# Side-chain replacements in a nanobody against a freshwater metagenome protein

The target was an unannotated protein from a freshwater metagenome, possibly a single domain of a larger chain.

Target sequence: MLRDDADALDQLAETEFAAHEPLSLEIARLEKLPKAIRTRVLRLAIYAAGAPTGSLGADHITPIEAFITDWSGQGPSDLPGGVRVSRISGRLSLSR

Starting nanobody, numbered sequentially like the target: QVQLQESGGGLVQPGGSLRLSCAASGSSFVPPIMGWYRQDPGKGRELVALINRRGRTIYAGSVKGRFTISRDNAKNTVYLEMSSLKPEDTAVYYCNAILLTDTEGGLAFWGQGTQVTVSS

This is the structural model for those sequences.
Amino acid sequence: MLRDDADALDQLAETEFAAHEPLSLEIARLEKLPKAIRTRVLRLAIYAAGAPTGSLGADHITPIEAFITDWSGQGPSDLPGGVRVSRISGRLSLSR
Amino acid sequence: QVQLQESGGGLVQPGGSLRLSCAASGSSFVPPIMGWYRQDPGKGRELVALINRRGRTIYAGSVKGRFTISRDNAKNTVYLEMSSLKPEDTAVYYCNAILLTDTEGGLAFWGQGTQVTVSS
Repeated sequence: MLRDDADALDQLAETEFAAHEPLSLEIARLEKLPKAIRTRVLRLAIYAAGAPTGSLGADHITPIEAFITDWSGQGPSDLPGGVRVSRISGRLSLSR
Repeated sequence: QVQLQESGGGLVQPGGSLRLSCAASGSSFVPPIMGWYRQDPGKGRELVALINRRGRTIYAGSVKGRFTISRDNAKNTVYLEMSSLKPEDTAVYYCNAILLTDTEGGLAFWGQGTQVTVSS
């Protein structure tokens, strides 16, 4: 049962995440998303890669979003739990 | 607080099959994402499969065509049907549930793990 807009946004993000290769997200698709959906997809991917419960704050997500919306060739971003995110060949790659 | 309990692991011969189950308790709502990871001693956890509330799935390439993830939302239970098992599938298999929240933090919950050993 959906009670508010957050549940709808979560469901849209889940559907988008499922359309990608595991832990290798297509930048072109992510670019087109509303920010509310994109950040949810990113959190899903990072937790799926193994980040610890409750470990991600806005200051972790902002650099990852820049790989998509403000790309200038940045190096990999290291996240809690040993998760590393990089942009390679039009994809956002997550590894542990 | 969500608690995850895996079952169904064991020793099987190569080519055999197993079905893993993982029940989520302590939650009044259906987790948006559930899944399975596996881990060899001394290595990091490897994604095996994920499934969302509507049944859409993601598989690691190494298990596509051999493993099937499914879920029963009424029971808050996720399953992994493993067939054509190989020695390299030997690992501790962990159940995982991911909850998105209105706060900036998502929540990831893990089970204790169930051992799968594939050996002749």

However plausible they may seem, all structures and binding effects described here were computed, and none was measured.

## CDR1, CDR2 and the surface around target Phe17

The first candidate changed binder Ile33 to Val in CDR1 and Arg54 to Ala in CDR2, and was predicted to bind more tightly. Ile33 had only grazed target Leu44, whereas valine rested against target Phe17 and Ala48. Arg54 had lacked a steady partner, but alanine met target Ala18. Binder Asn52 and Arg56 also reached target Phe17 and Ala19, respectively, suggesting that smaller side chains let the loops settle closer. This candidate became the parent sequence.

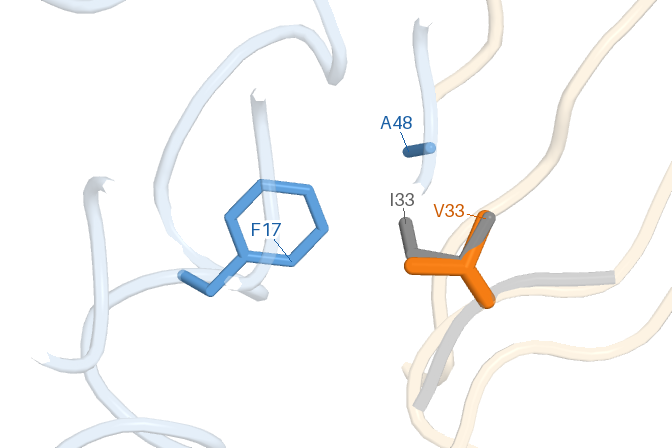
Ile33 to Val near target Phe17 and Ala48, with the old binder laid onto the new pose; in close-ups the old side chain is gray, the new one orange and the target's residues blue. Only one of the repeated predictions is pictured each time, with dashes for its possible hydrogen bonds; the description keeps to bonds found in a majority of the models.

Replacing binder Asn52 with Asp and Asp102 with Asn was predicted to destabilize the complex severely, and the parent sequence was kept. Asn52 had hydrogen-bonded to the backbone of target Ala18 and His20, while Asp102 in CDR3 had formed a salt bridge with target Arg40. The candidate could not be placed reliably. Aspartate lacks asparagine's hydrogen-bond donor and asparagine lacks aspartate's charge, so either interaction may have suffered.

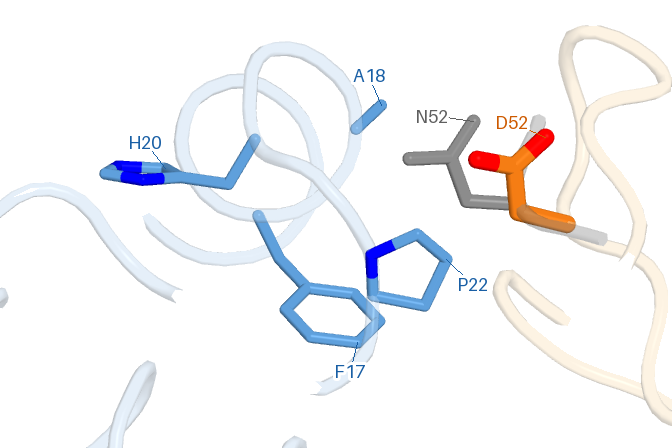
Asn52 to Asp, with target Phe17, Ala18, His20 and Pro22.

A candidate carrying Leu50 to Ile and Arg56 to Gln, both in CDR2, was predicted to bind much more weakly and was discarded. Binder Leu50 had lain against target Leu23 and Ala48, and Arg56 had hydrogen-bonded to the backbone of target Ala18 and Ala19. No dependable pose emerged. Isoleucine branches closer to the backbone than leucine and may have fitted the hydrophobic patch poorly, although the shorter reach of glutamine could also have mattered.

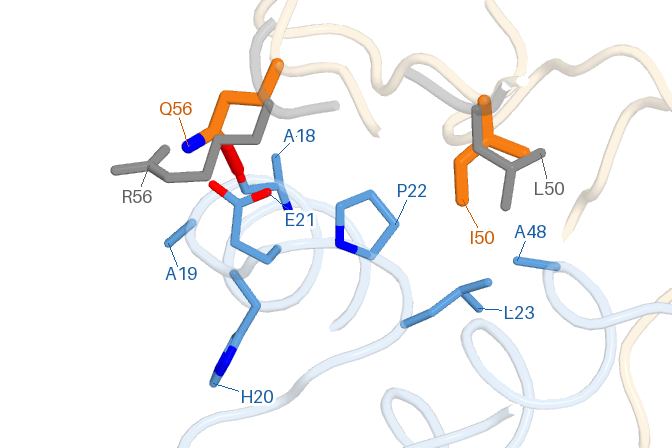
Leu50 to Ile and Arg56 to Gln, with target Ala18 through Leu23 and Ala48.

## CDR3, the target helices and the neighboring loops

The combination of binder Arg56 to Ile, Leu100 to Ile and Leu107 to Arg was predicted to be harmful and was not retained. In CDR3, Leu100 had sat among target Asp10, Glu14, Arg40 and Leu44, and Leu107 had touched target Thr53. With the new pose uncertain, the cause could not be assigned: isoleucine could not keep the side-chain hydrogen bonds of Arg56, position 100 changed shape, and position 107 acquired a charge.

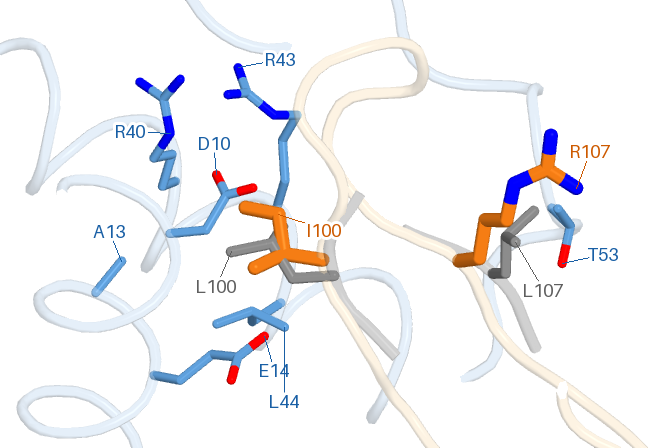
Leu100 to Ile and Leu107 to Arg, with target residues including Asp10, Glu14, Arg40, Leu44 and Thr53.

Much weaker binding was predicted for Ile98 to Phe together with Leu100 to Phe, so the parent sequence stood. Binder Ile98 had nestled against target Tyr47 and Ala48, close to the Leu100 site. The model gave no trustworthy arrangement for the pair of aromatic rings, which perhaps needed more room than the target helices allowed.

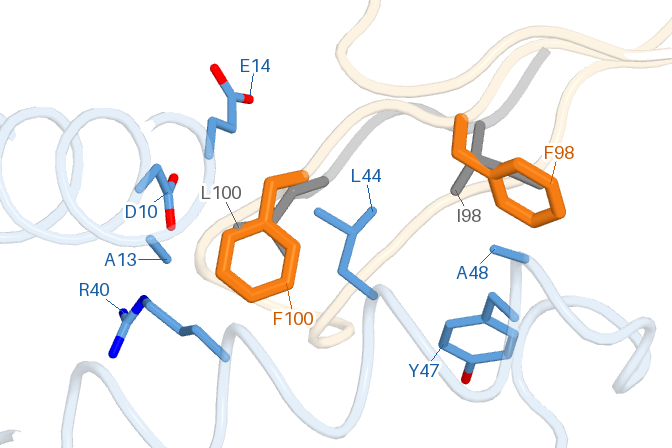
Ile98 to Phe and Leu100 to Phe, with target residues including Glu14, Leu44, Tyr47 and Ala48.

The next candidate, with binder Val33 to Leu and Arg53 to Ile, was predicted to destabilize the complex greatly and was dropped. Val33 had fitted against target Phe17 and Ala48, and Arg53 had made a salt bridge with target Glu14. Its position on the target was unresolved, but isoleucine cannot pair with a carboxylate, and leucine may have crowded a site suited to valine.

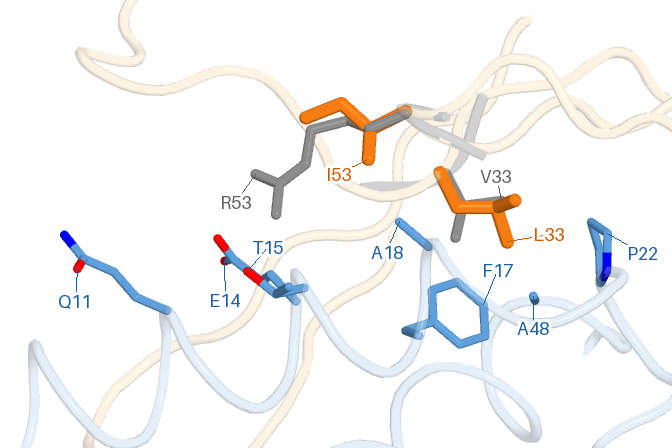
Val33 to Leu and Arg53 to Ile, with target residues including Glu14, Phe17 and Ala48.

Changing binder Leu50 to Arg and Ile58 to Thr was likewise predicted to be very harmful, leaving the parent sequence in place. Both original residues had contacted target Leu23, with Ile58 also covering target Pro22. No credible complex was obtained. Burying arginine's charge against this nonpolar surface was a plausible cost, though it could not be separated from the effect of threonine.

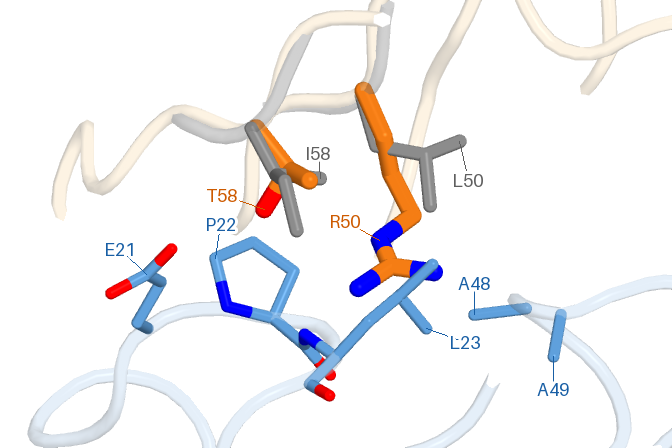
Leu50 to Arg and Ile58 to Thr near target Pro22, Leu23 and Ala48, with the candidate laid onto the earlier design's pose.

With Thr57 to Leu and Leu100 to Trp, the nanobody was predicted to bind far more weakly, and neither replacement was kept. Binder Thr57 had only skimmed target Glu21 and Pro22, whereas Leu100 had been well surrounded. The pose was again uncertain. Tryptophan may have been too bulky for the leucine site, although the isoleucine candidate hinted that shape mattered there too.

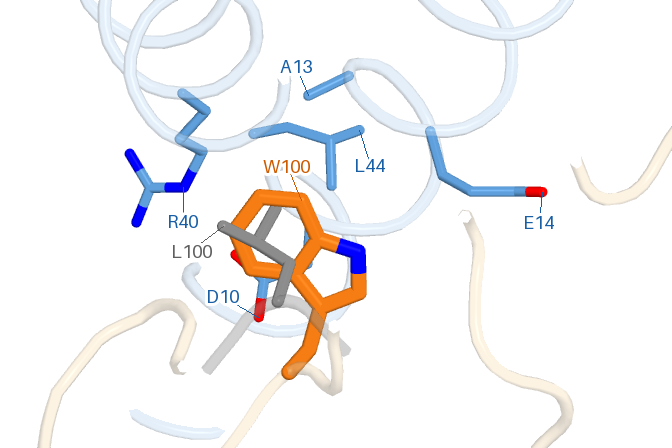
Leu100 to Trp, with target Asp10, Ala13, Glu14, Arg40 and Leu44.

Binder Leu50 to Val, Ile98 to Val and Gly106 to Leu were together predicted to destabilize the complex and were set aside. Gly106 had lain lightly against target Tyr47, Thr53 and Gly54. Without a reliable structure, the explanation remained tentative: the valines may have shortened the hydrophobic contacts with target Ala48, while leucine added considerable bulk where glycine had no side chain.

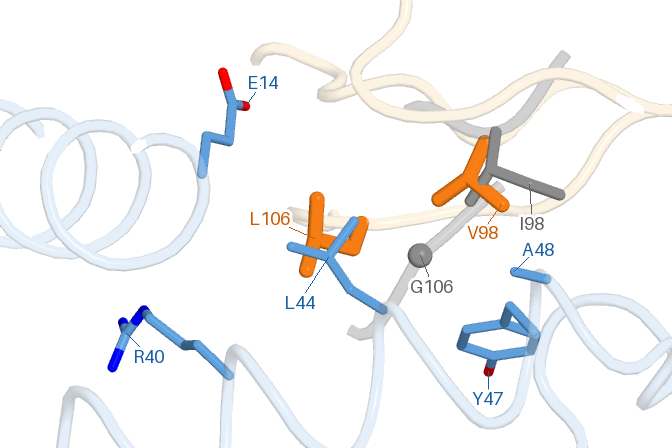
Ile98 to Val and Gly106 to Leu, with target Glu14, Arg40, Leu44, Tyr47 and Ala48.

## The His20 to Leu23 loop and the edges of the interface

Replacing binder Arg56 with Ile and Ile58 with Ser was predicted to be helpful, and this candidate became the parent sequence. Ile56 gave up arginine's backbone hydrogen bonds but lay along target Ala19, His20 and Glu21. Ser58 kept the contact with target Pro22 while losing Leu23, and binder Asp102 reached target Arg3. The hydrogen bonds of Arg56 thus appeared dispensable, which cast suspicion on the replacements that had earlier accompanied changes at this position.

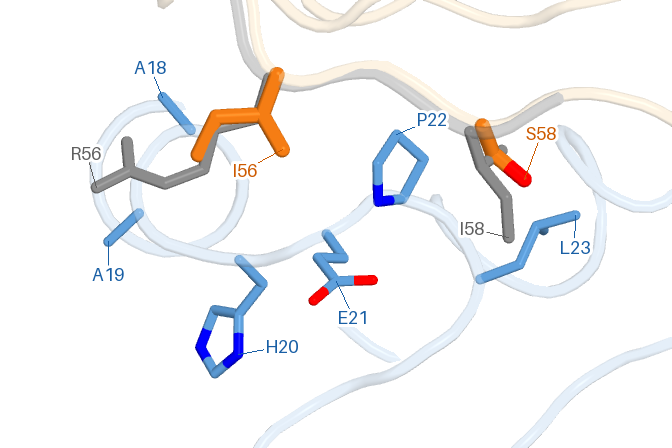
Arg56 to Ile and Ile58 to Ser, with target Ala18 through Leu23.

Binder Ser28 to Thr, Asp102 to Asn and Ala108 to Ser were predicted to be harmless but brought no clear gain, so the parent sequence was unchanged. Position 28 had no steady contact in either form, and position 108 kept its backbone hydrogen bond to target Thr53. Asn102 exchanged a salt bridge with target Arg3 for a hydrogen bond to target Asp7 and contact with Ala6. This tolerance suggested that Asn52 to Asp had been the costlier half of the earlier pair, although the background differed.

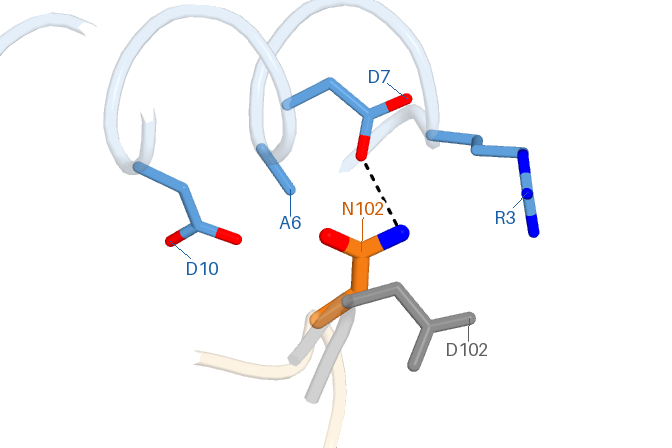
Asp102 to Asn, with target Arg3, Ala6, Asp7 and Asp10.

A candidate with binder Thr57 to Ala, Thr101 to Ile and Gly106 to Ala was predicted to bind much more tightly and was adopted as the parent sequence. Ala106 now pressed against target Tyr47, which glycine had merely brushed, while positions 57 and 101 stayed peripheral. Elsewhere, binder Val33 gained target Leu44, binder Leu47 met target Leu23, and Ser58 hydrogen-bonded to the Leu23 backbone. Binder Asp102 lost its close contact with target Arg3, as did Leu107 and Ala108 with target Thr53. The gain may have reflected a closer overall fit, and no single replacement could be credited.

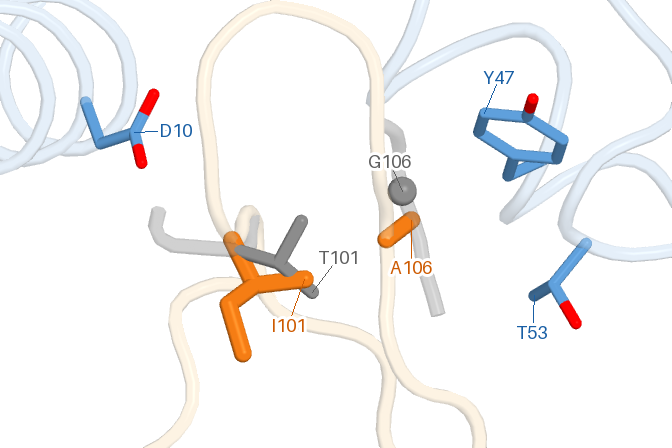
Thr101 to Ile and Gly106 to Ala, with target Asp10, Tyr47 and Thr53.

Ile101 to Met with Asp102 to Gln was predicted to be strongly harmful and was not carried forward. Binder Met101 lost the faint contact with target Asp10, and Gln102 leaned on target Ala6. Binder Leu107 regained target Thr53, but Val33 and Ile98 both lost target Leu44, and Leu100 lost a backbone hydrogen bond involving target Glu14. Changes at the edge of CDR3 therefore seemed able to loosen the center.

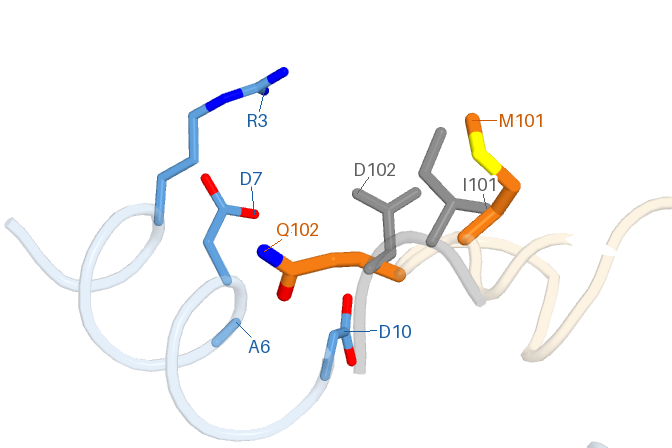
Ile101 to Met and Asp102 to Gln, with target Arg3, Ala6, Asp7 and Asp10.

## CDR2 and the patch at target Pro22, Leu23 and Ala48

Substantial destabilization was predicted for binder Leu50 to Lys, Ile56 to Met and Ala108 to Val, and the parent sequence was retained. The pose shifted, with Lys50 leaving target Leu23 and Ala48 to hydrogen-bond with the backbone of target Phe17 and His20. Met56 moved from target Glu21 to Thr15 and Ala18, and Val108 engaged target Tyr47 and Thr53. These and other new contacts apparently did not compensate for binder Pro32 and Val33 leaving target Leu44, or for Val33 losing Ala48.

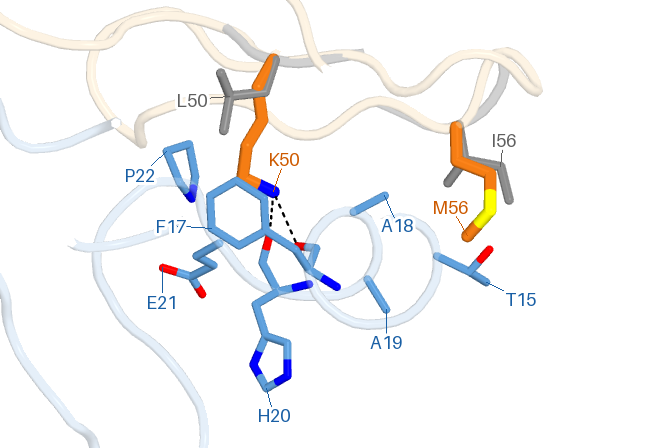
Leu50 to Lys and Ile56 to Met near target Thr15 and Phe17 through Pro22, with the old binder laid onto the new pose.

The candidate bearing Leu50 to Gly and Arg53 to Tyr was predicted to bind far more weakly and was rejected. No well-defined pose was found. Glycine removed the binder side chain that had spanned target Pro22, Leu23 and Ala48, and tyrosine could not reproduce the salt bridge with target Glu14; either loss might have sufficed.

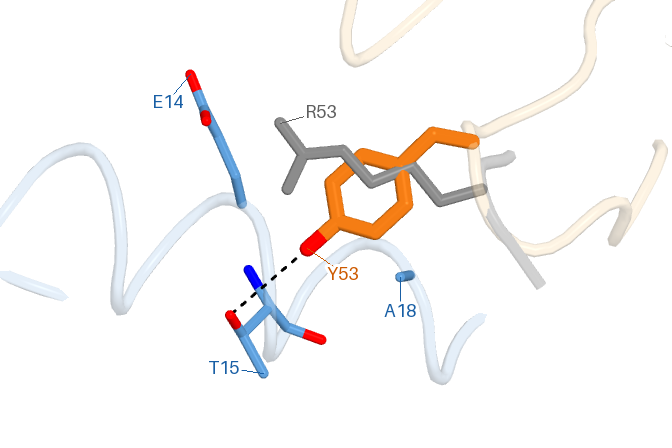
Arg53 to Tyr, with target Glu14, Thr15 and Ala18.

Binder Leu50 to Gln with Ile51 to Val was predicted to be highly harmful and was not kept. Ile51 had made only glancing contact with target Pro22, and the new binding geometry was unclear. A polar amide on the hydrophobic patch seemed the likelier cause, though valine could have disturbed the nanobody's own packing.

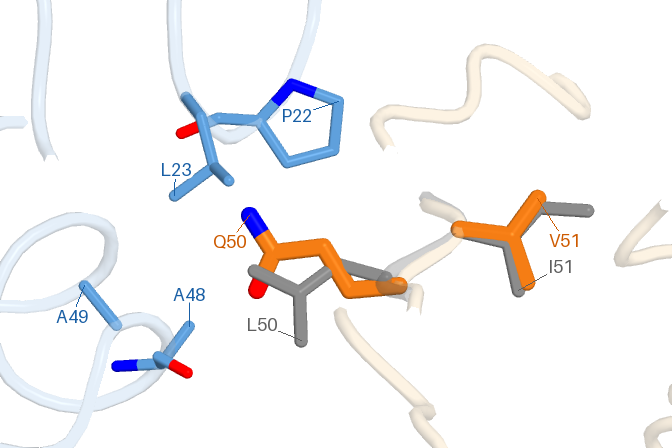
Leu50 to Gln and Ile51 to Val near target Pro22, Leu23, Ala48 and Ala49, with the candidate laid onto the earlier design's pose.

## The interface as a whole

The best design carried Ile33 to Val, Arg54 to Ala, Arg56 to Ile, Thr57 to Ala, Ile58 to Ser, Thr101 to Ile and Gly106 to Ala. It was predicted to bind far more tightly than the starting nanobody, with a confidently modelled interface.

Final sequence: QVQLQESGGGLVQPGGSLRLSCAASGSSFVPPVMGWYRQDPGKGRELVALINRAGIASYAGSVKGRFTISRDNAKNTVYLEMSSLKPEDTAVYYCNAILLIDTEGALAFWGQGTQVTVSS

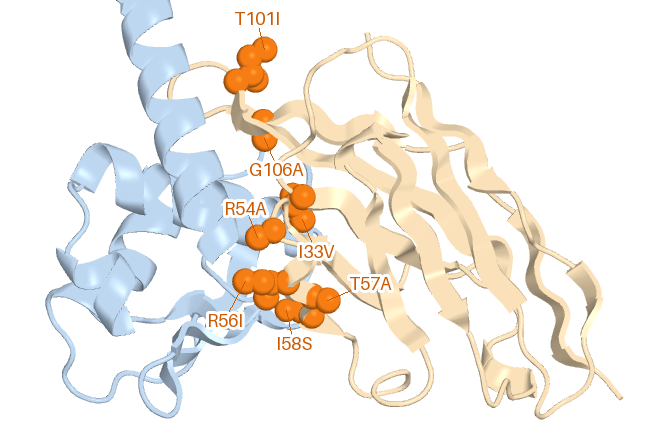
The whole final complex, with the target pale blue, the binder pale orange and side chains that differ from the start as orange spheres.

The predictions favored closely fitted aliphatic side chains at the center: binder Val33 against target Phe17, Leu44 and Ala48, Leu50 against target Pro22, Leu23 and Ala48, and Ile98 and Leu100 around target Leu44. Polar interactions bordered this core. Binder Asn52, Tyr37 and Ser58 hydrogen-bonded to target backbone, while binder Arg53 and Glu104 formed salt bridges with target Glu14 and Arg43, respectively. Small residues appeared to suit binder positions 54, 57, 58 and 106, and isoleucine suited 56.

The predictions argued against aromatic bulk at binder positions 98 and 100, a side chain larger than valine at 33, aspartate at 52, loss of the positive charge at 53, and any tested departure from leucine at 50 or 100. Because replacements were always made in combination, each preference remained an inference.